# Fitting a minibinder to 4-oxalocrotonate tautomerase

The target is 4-oxalocrotonate tautomerase, an enzyme from Marinobacter. Its binding site combines a loop, the helix that follows it and the end of another helix, with hydrophobic patches set among charged side chains. The binder is a helical protein of 71 residues.

Target sequence: MPVVKFHVSGLRQPDSVVETFLIRASEIYARILECPLDRVRAFYVPHEDNAVATSGQVPGPHSVFFEFIVLEGRSLEQRQKIAREFSELIERVLEVDVDVVRGRCIRVEPEDWCIGGVFASELRKSEIEQRKNPGRR

Starting binder: NLYEAYVIYRKKLKAHLEKGELLEAFDVVHDFMKRNKAFKEKYEEVFMSMSLLEFLNEAAKLFEEEIKALQ

Co-folded model of the target and the binder:
């Protein structure tokens, strides 16, 4: 269910860097969401220099834009922590200036999220009910 | 100095590899390359298309060779 895409512009990164980055991003995501790692998908989406404008420049500085999906009901704290930790990872591992990193959280209703032909509204029913009624902890 | 840096980083890299801590081993080599431009420039093309495990193994080999060359 947790799926993230990292849109990357600039010079090609060594394969070992991309591999390490995606594994660590997956671990961050699973840890903060408190879900099994096998639920996570992380994509590295490289773009040609001529296909990205950064700060009005083509080619611009090496930059990253990311979008990560969570089911509706995840706390603001979790969502913001994921974005902060992804940004820190991008700076450290991909060596991109954090000032040109942008990211957003995409919240998806469970009835709109398909998992192997079945929707999260059915498959994750108990987890979703817990988030809907947090005062019952 | 350069010899001492190679010895320190080789020790850290070896310790992580012996424990199967590949991501931590990556950090050791990645940090070394950030700090040692001559090493980075000499070997970055060699590393470009290597997987994580291939990269770590090659780096360990190159550290040994560079240490021997400085003795």
């Amino acid at each position: 269910m947790p799926v993230v895409k990292f849109h990357v512009s600039g010079l090609r990164q060594p394969d070992s860097v991309v591999e390490t980055f995606l594994i660590r991003a997956s671990e961050i995501y699973a840890r903060i969401l408190e879900c099994p790692l096998d639920r996570v998908r992380a994509f590295y989406v490289p773009h040609e220099d001529n296909a990205v404008a950064t700060s009005g420049q083509v080619p611009g500085p090496h930059s990253v834009f990311f979008e990560f999906i969570v089911l509706e009901g995840r706390s603001l704290e979790q969502r913001q922590k994921i974005a902060r930790e992804f940004s820190e990872l991008i700076e450290r591992v991909l060596e991109v200036d954090v000032d040109v990193v942008r990211g957003r959280c995409i919240r998806v209703e469970p009835e709109d999220w398909c998992i192997g032909g079945v929707f999260a509204s059915e498959l994750r029913k108990s987890e979703i009910e817990q988030r809907k009624n947090p005062g019952r902890r | 100095n350069l010899y001492e840096a190679y010895v320190i980083y080789r020790k850290k890299l070896k310790a992580h590899l012996e424990k199967g801590e590949l991501l931590e081993a990556f950090d050791v080599v990645h940090d070394f390359m950030k700090r040692n431009k001559a090493f980075k420039e000499k070997y970055e093309e060699v590393f470009m298309s290597m997987s994580l495990l291939e990269f770590l193994n090659e780096a360990a080999k190159l550290f040994e060779e560079e240490i021997k060359a400085l003795q």

The binder's helix 2 lies across target Val17, Thr20, Ile23 and Arg24 and reaches Arg92, Val93 and Glu95. Its helices 3 and 4, with the loop between them, meet the target stretch from Arg12 to Glu19.

Nothing here is measured in a lab: both the structures and the effects are computed. Each variant makes replacements in the current lead, the best binder up to that point.

## Helix 2 and the junction of helices 3 and 4

What happens with D27Y and S49N, given that binder Asp27 forms salt bridges with target Arg24 and Arg92, and binder Ser49 hydrogen-bonds to target Arg12? The pair is predicted to weaken binding. Tyr27 rests against target Glu88, Leu89 and Arg92 and bonds to the Leu89 backbone, while Asn49 bonds to target Glu19. Binder Leu23 also loses contacts, so the new interactions probably fail to repay the lost charge pairing and altered fit.

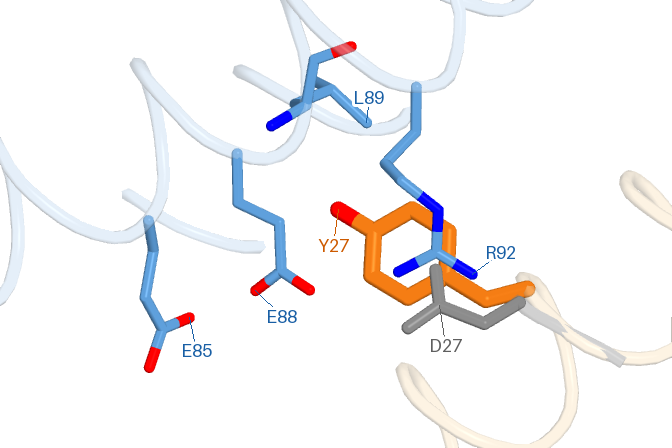
D27Y near target Glu88, Leu89 and Arg92, with the old binder overlaid on the new pose (old side chain gray, new orange, target blue). These views use one predicted model apiece and draw its polar contacts as dashes; the text goes by what most predictions agree on, which may be fewer bonds.

How do F26Q and M48Y fare, where binder Phe26 covers target Val17 and Thr20, and binder Met48 lies against target Arg12 and Pro14? Predicted binding weakens sharply, and the binder cannot be placed reliably. Polar glutamine may cover the valine poorly, or a rigid tyrosine may fit the loop less well than flexible methionine.

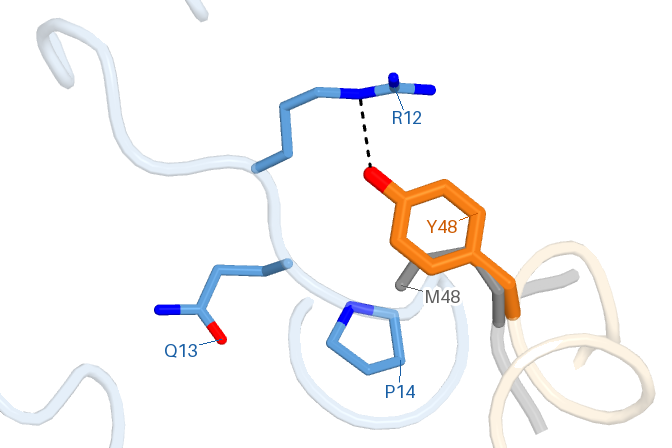
M48Y beside target Arg12, Gln13 and Pro14.

What about E24M, at a binder residue that only grazes target Arg24, together with D27E, which lengthens the acid paired with target Arg24 and Arg92? This variant is predicted to weaken binding. The salt bridges survive and Met24 stays peripheral, but binder Leu23 loses its backbone hydrogen bond to target Arg24. The longer acid may hold that arginine in a less useful position.

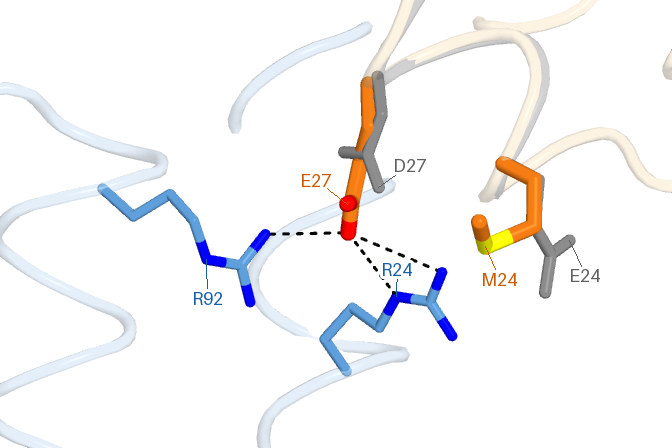
D27E and E24M with target Arg24 and Arg92.

What follows from D27P, at the same arginine-facing aspartate, and L52A, at a leucine that meets target Glu19 through both side chain and backbone? Binding is expected to be much weaker, and no dependable arrangement emerges. Proline removes the charge and tends to disrupt helices, while alanine offers less packing surface, so either could be responsible.

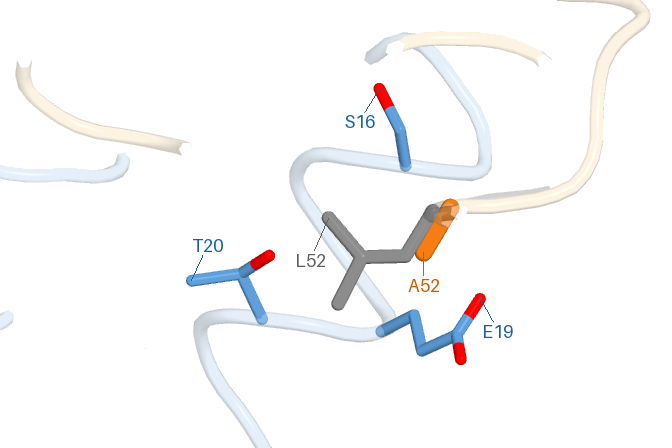
L52A overlaid on the earlier pose, near target Ser16, Glu19 and Thr20.

How does the interface respond to L23F and F26M, when binder Leu23 sits on target Thr20, Ile23 and Arg24, and binder Phe26 on target Val17 and Thr20? Modelled binding weakens. Phe23 keeps the same neighbors but lacks the backbone hydrogen bond, and Met26 no longer reaches Val17. Farther along, binder Asp27 and His30 let go of target Arg92 and Glu95 respectively, although binder Lys34 gains a salt bridge to Glu95. The whole helix may be seated differently.

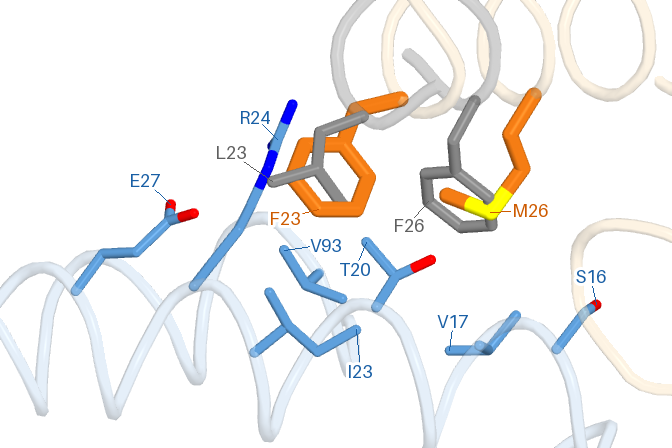
L23F and F26M among target Val17, Thr20, Ile23 and Arg24.

## Around target Glu95 and across the site

Binder Lys34 touches target Glu95 and hydrogen-bonds to the backbone of target Arg92, so what does K34F do alongside M48S, at the methionine on target Arg12 and Pro14? Together they are predicted to weaken binding greatly, leaving the binder's position uncertain. Phenylalanine cannot donate lysine's hydrogen bond, and serine is probably too small to stand in for methionine.

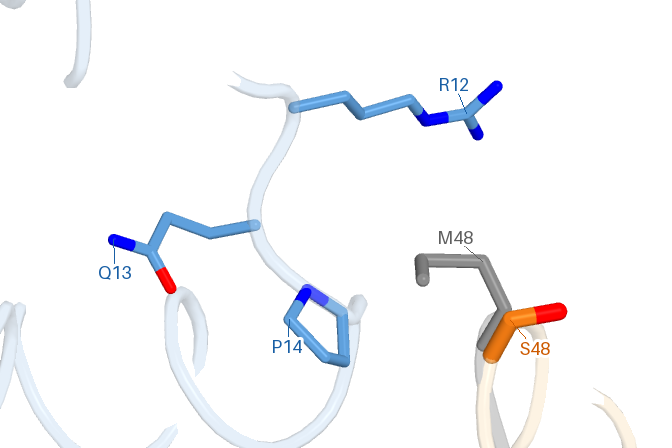
M48S next to target Arg12, Gln13 and Pro14.

What comes of H30F and E44K, where binder His30 touches target Val93 and hydrogen-bonds to Glu95, while binder Glu44 has no lasting target contact? The variant is predicted to strengthen binding and becomes the current lead. Phe30 gives up the hydrogen bond but still lies against Val93 and Glu95, and Lys44 stays off the interface. A nonpolar ring plausibly suits the valine better, though the charge reversal at position 44 could also contribute.

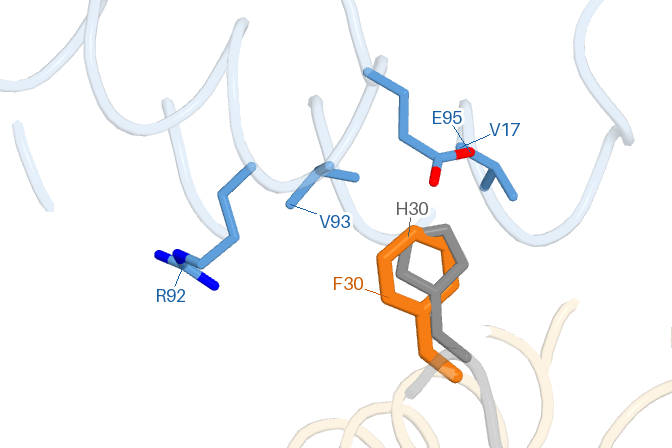
H30F with target Val17, Arg92, Val93 and Glu95.

What if F26Q, at the ring covering target Val17 and Thr20, is combined with M50E, at a loop residue whose backbone bonds to that of target Ser16? Computed binding falls steeply, with no trustworthy placement. Both variants containing Gln26 fare badly, which suggests a need for hydrophobic bulk there, although neither tests it alone.

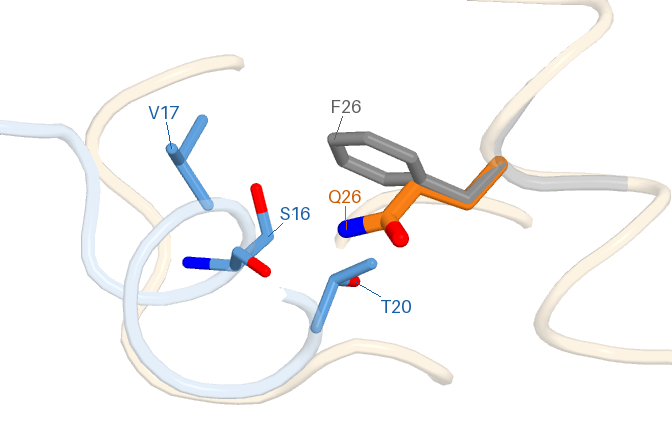
F26Q overlaid on the earlier pose, beside target Ser16, Val17 and Thr20.

How do K34T and M48I play out, replacing the lysine bonded to the backbone of target Arg92 and the methionine against target Arg12 and Pro14? They are predicted to weaken binding substantially. Ile48 preserves that packing and the backbone bond to target Asp15, whereas Thr34 loses its bond and merely brushes target Glu95. The contacts point toward threonine's short reach, without clearing isoleucine.

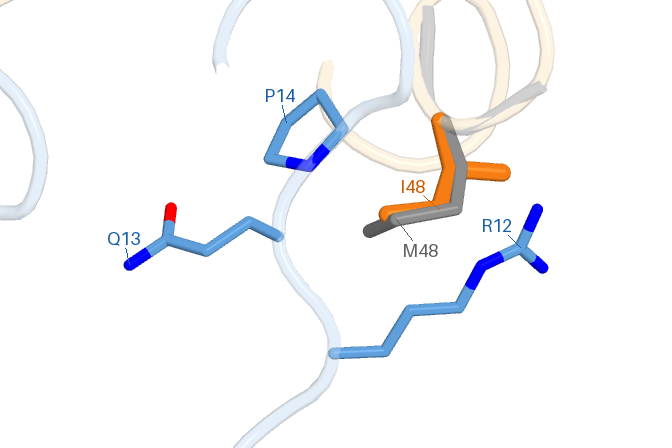
M48I against target Arg12, Gln13 and Pro14.

And K34Q, again at the lysine bonded to target Arg92, paired with F55V, at the ring resting on target Ser16? The prediction is much weaker binding. Val55 still meets Ser16, but Gln34 loses the Arg92 bond and only skims target Glu95, which also slips away from binder Phe30. Position 34 may need a positive charge as well as length, and the smaller valine may add to the cost.

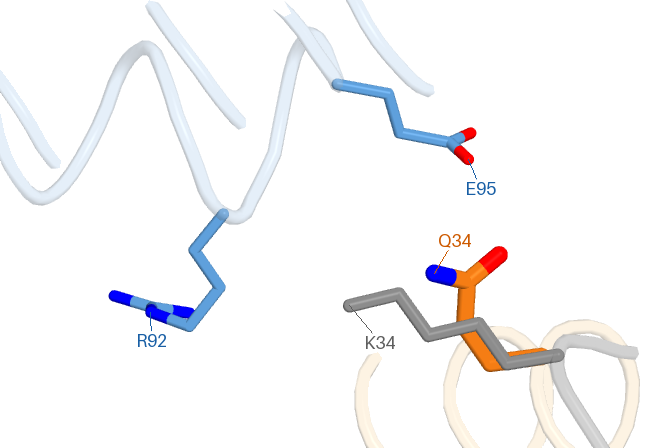
K34Q near target Arg92 and Glu95.

## The binder's hydrophobic contacts

What is the effect of L23I and F30A, at the leucine on target Thr20, Ile23 and Arg24 and the ring on target Val93 and Glu95? Expected binding drops a long way, and the complex has no well-defined geometry. Alanine removes the ring's packing surface, while isoleucine branches close to the backbone and may sit awkwardly in the helix.

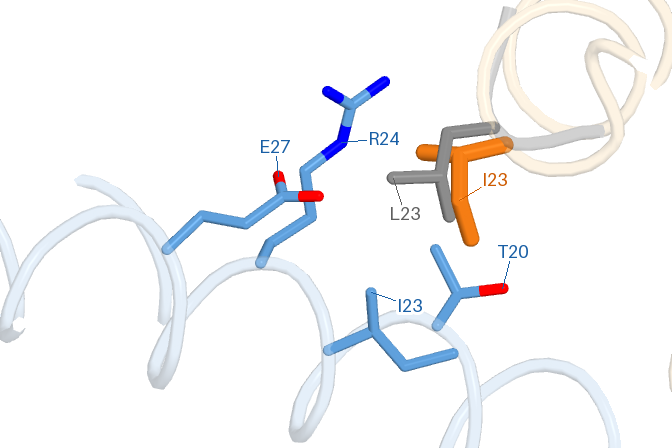
L23I among target Thr20, Ile23, Arg24 and Glu27.

Where do F30L, at that same ring over target Val93, and L52Y, at the leucine beside target Glu19, leave the design? They are predicted to weaken binding severely. The placement is too uncertain to read contacts from, but leucine may lack the broad face of Phe30, or tyrosine may crowd the target helix.

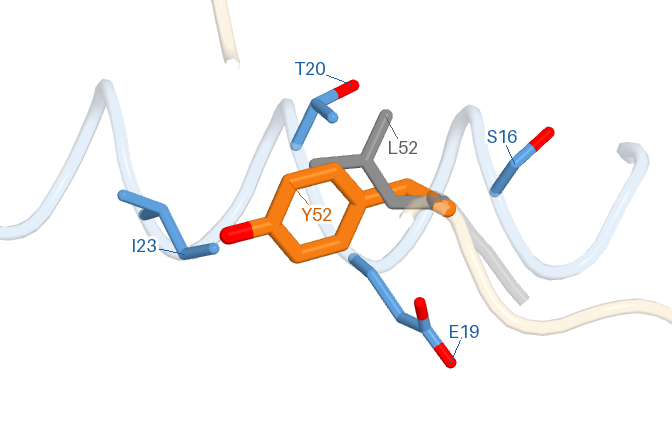
L52Y with target Ser16, Glu19, Thr20 and Ile23.

## The charges facing target Glu95

What do M33Q and K34R bring, when binder Met33 has no regular target partner and binder Lys34 bonds to the backbone of target Arg92? Predicted binding strengthens, and both replacements join the current lead. Arg34 trades the backbone bond for a salt bridge with target Glu95, while Gln33 remains out of contact. Arginine's long, positive side chain is a likely explanation, though its effect is not isolated.

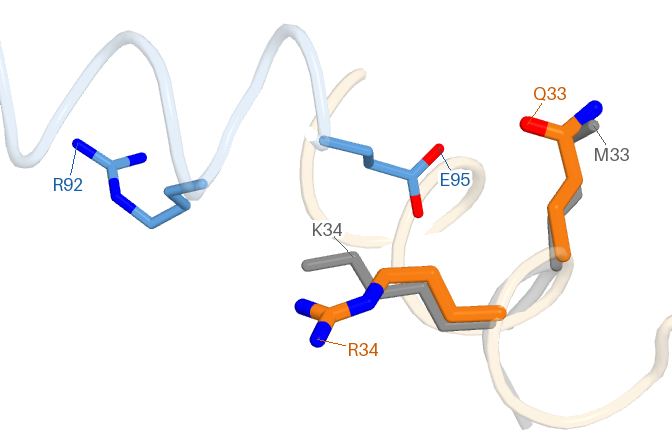
K34R and M33Q with target Arg92 and Glu95.

How about V7I, away from the interface in helix 1, and K40H, at a helix 3 lysine that forms a salt bridge with target Glu95 in the current lead? This pair is predicted to strengthen binding and is carried forward. Neither Ile7 nor His40 touches the target consistently, so the contacts do not explain the gain. With binder Arg34 already paired to Glu95, the lysine's bridge may be dispensable.

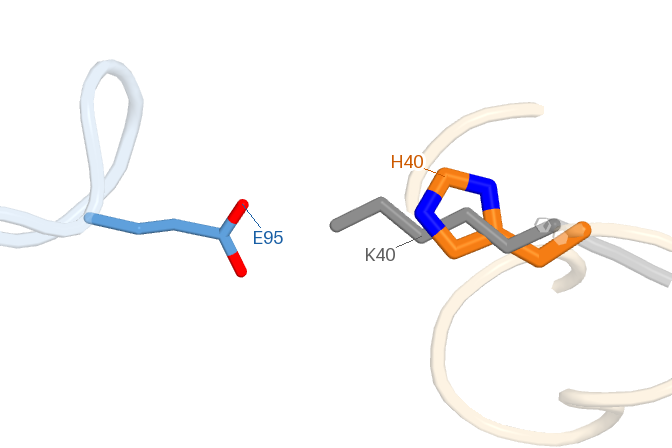
K40H and target Glu95.

## The binder's N-terminus and the loop by target Ser16

What results from N1S, at the binder's non-contacting first residue, and S51N, at a loop serine that lightly touches target Ser16 and Glu19? Modelled binding is far weaker. Ser1 makes no persistent contact, and Asn51 keeps the light touches while adding one with target Asp15. These small differences offer no clear cause.

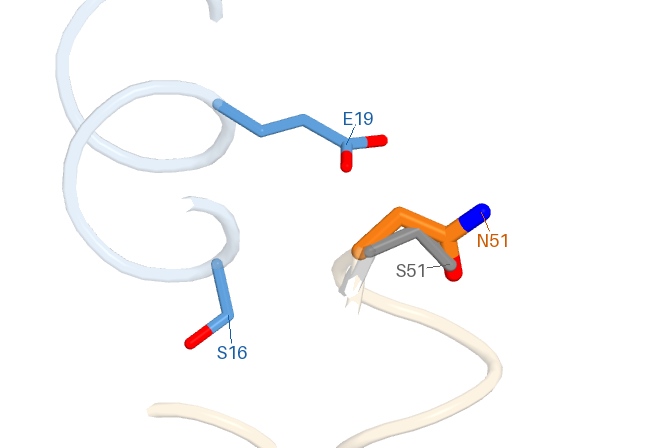
S51N beside target Ser16 and Glu19.

What happens when S51N, at that serine near target Ser16 and Glu19, comes instead with E4K, at a helix 1 glutamate off the interface? Binding is again predicted to weaken greatly. Lys4 finds no stable partner, and Asn51 grazes target Asp15, Ser16 and Glu19. The shared asparagine is the natural suspect, perhaps because it strains a loop whose neighboring residues bond to the target through their backbones.

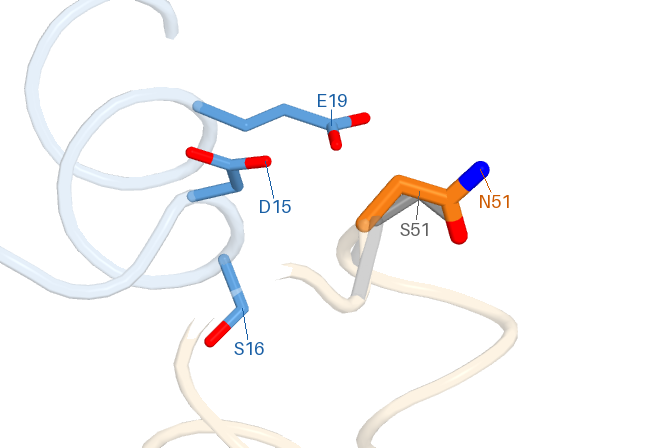
S51N with target Asp15, Ser16 and Glu19.

## The whole interface

The best design carries V7I, H30F, M33Q, K34R, K40H and E44K. It is predicted to bind much more strongly than the starting binder, and its interface is modelled with confidence.

Final binder: NLYEAYIIYRKKLKAHLEKGELLEAFDVVFDFQRRNKAFHEKYKEVFMSMSLLEFLNEAAKLFEEEIKALQ

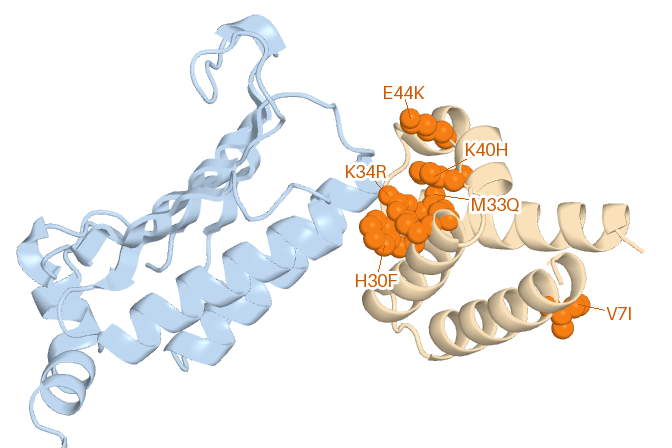
The final complex, with the target pale blue, the binder pale orange and side chains that differ from the start as orange spheres.

Because the replacements come in pairs, the preferences of single positions are inferences. Along binder helix 2, the predictions favor hydrophobic side chains of particular shapes: Leu23 on target Thr20, Ile23 and Arg24, Phe26 on target Ser16, Val17 and Thr20, and Phe30 on target Val93 and Glu95. Complementary charges accompany them. The short acid Asp27 pairs with target Arg24, its bridge to Arg92 being absent from the final model, and the long, basic Arg34 pairs with target Glu95.

Across the site, the predictions favor keeping the junction of helices 3 and 4 intact. The backbones of binder Met48, Met50 and Leu52 bond to target Asp15, Ser16 and Glu19 respectively. Binder Met48 also covers target Arg12 and Pro14, Ser49 bonds to that arginine, and Phe55 rests on target Ser16.

The changes to avoid in the binder, by these predictions, are removing the rings at 26 or 30, lengthening or neutralizing the acid at 27, placing an uncharged residue at 34, and swapping the small serine at 51 for asparagine.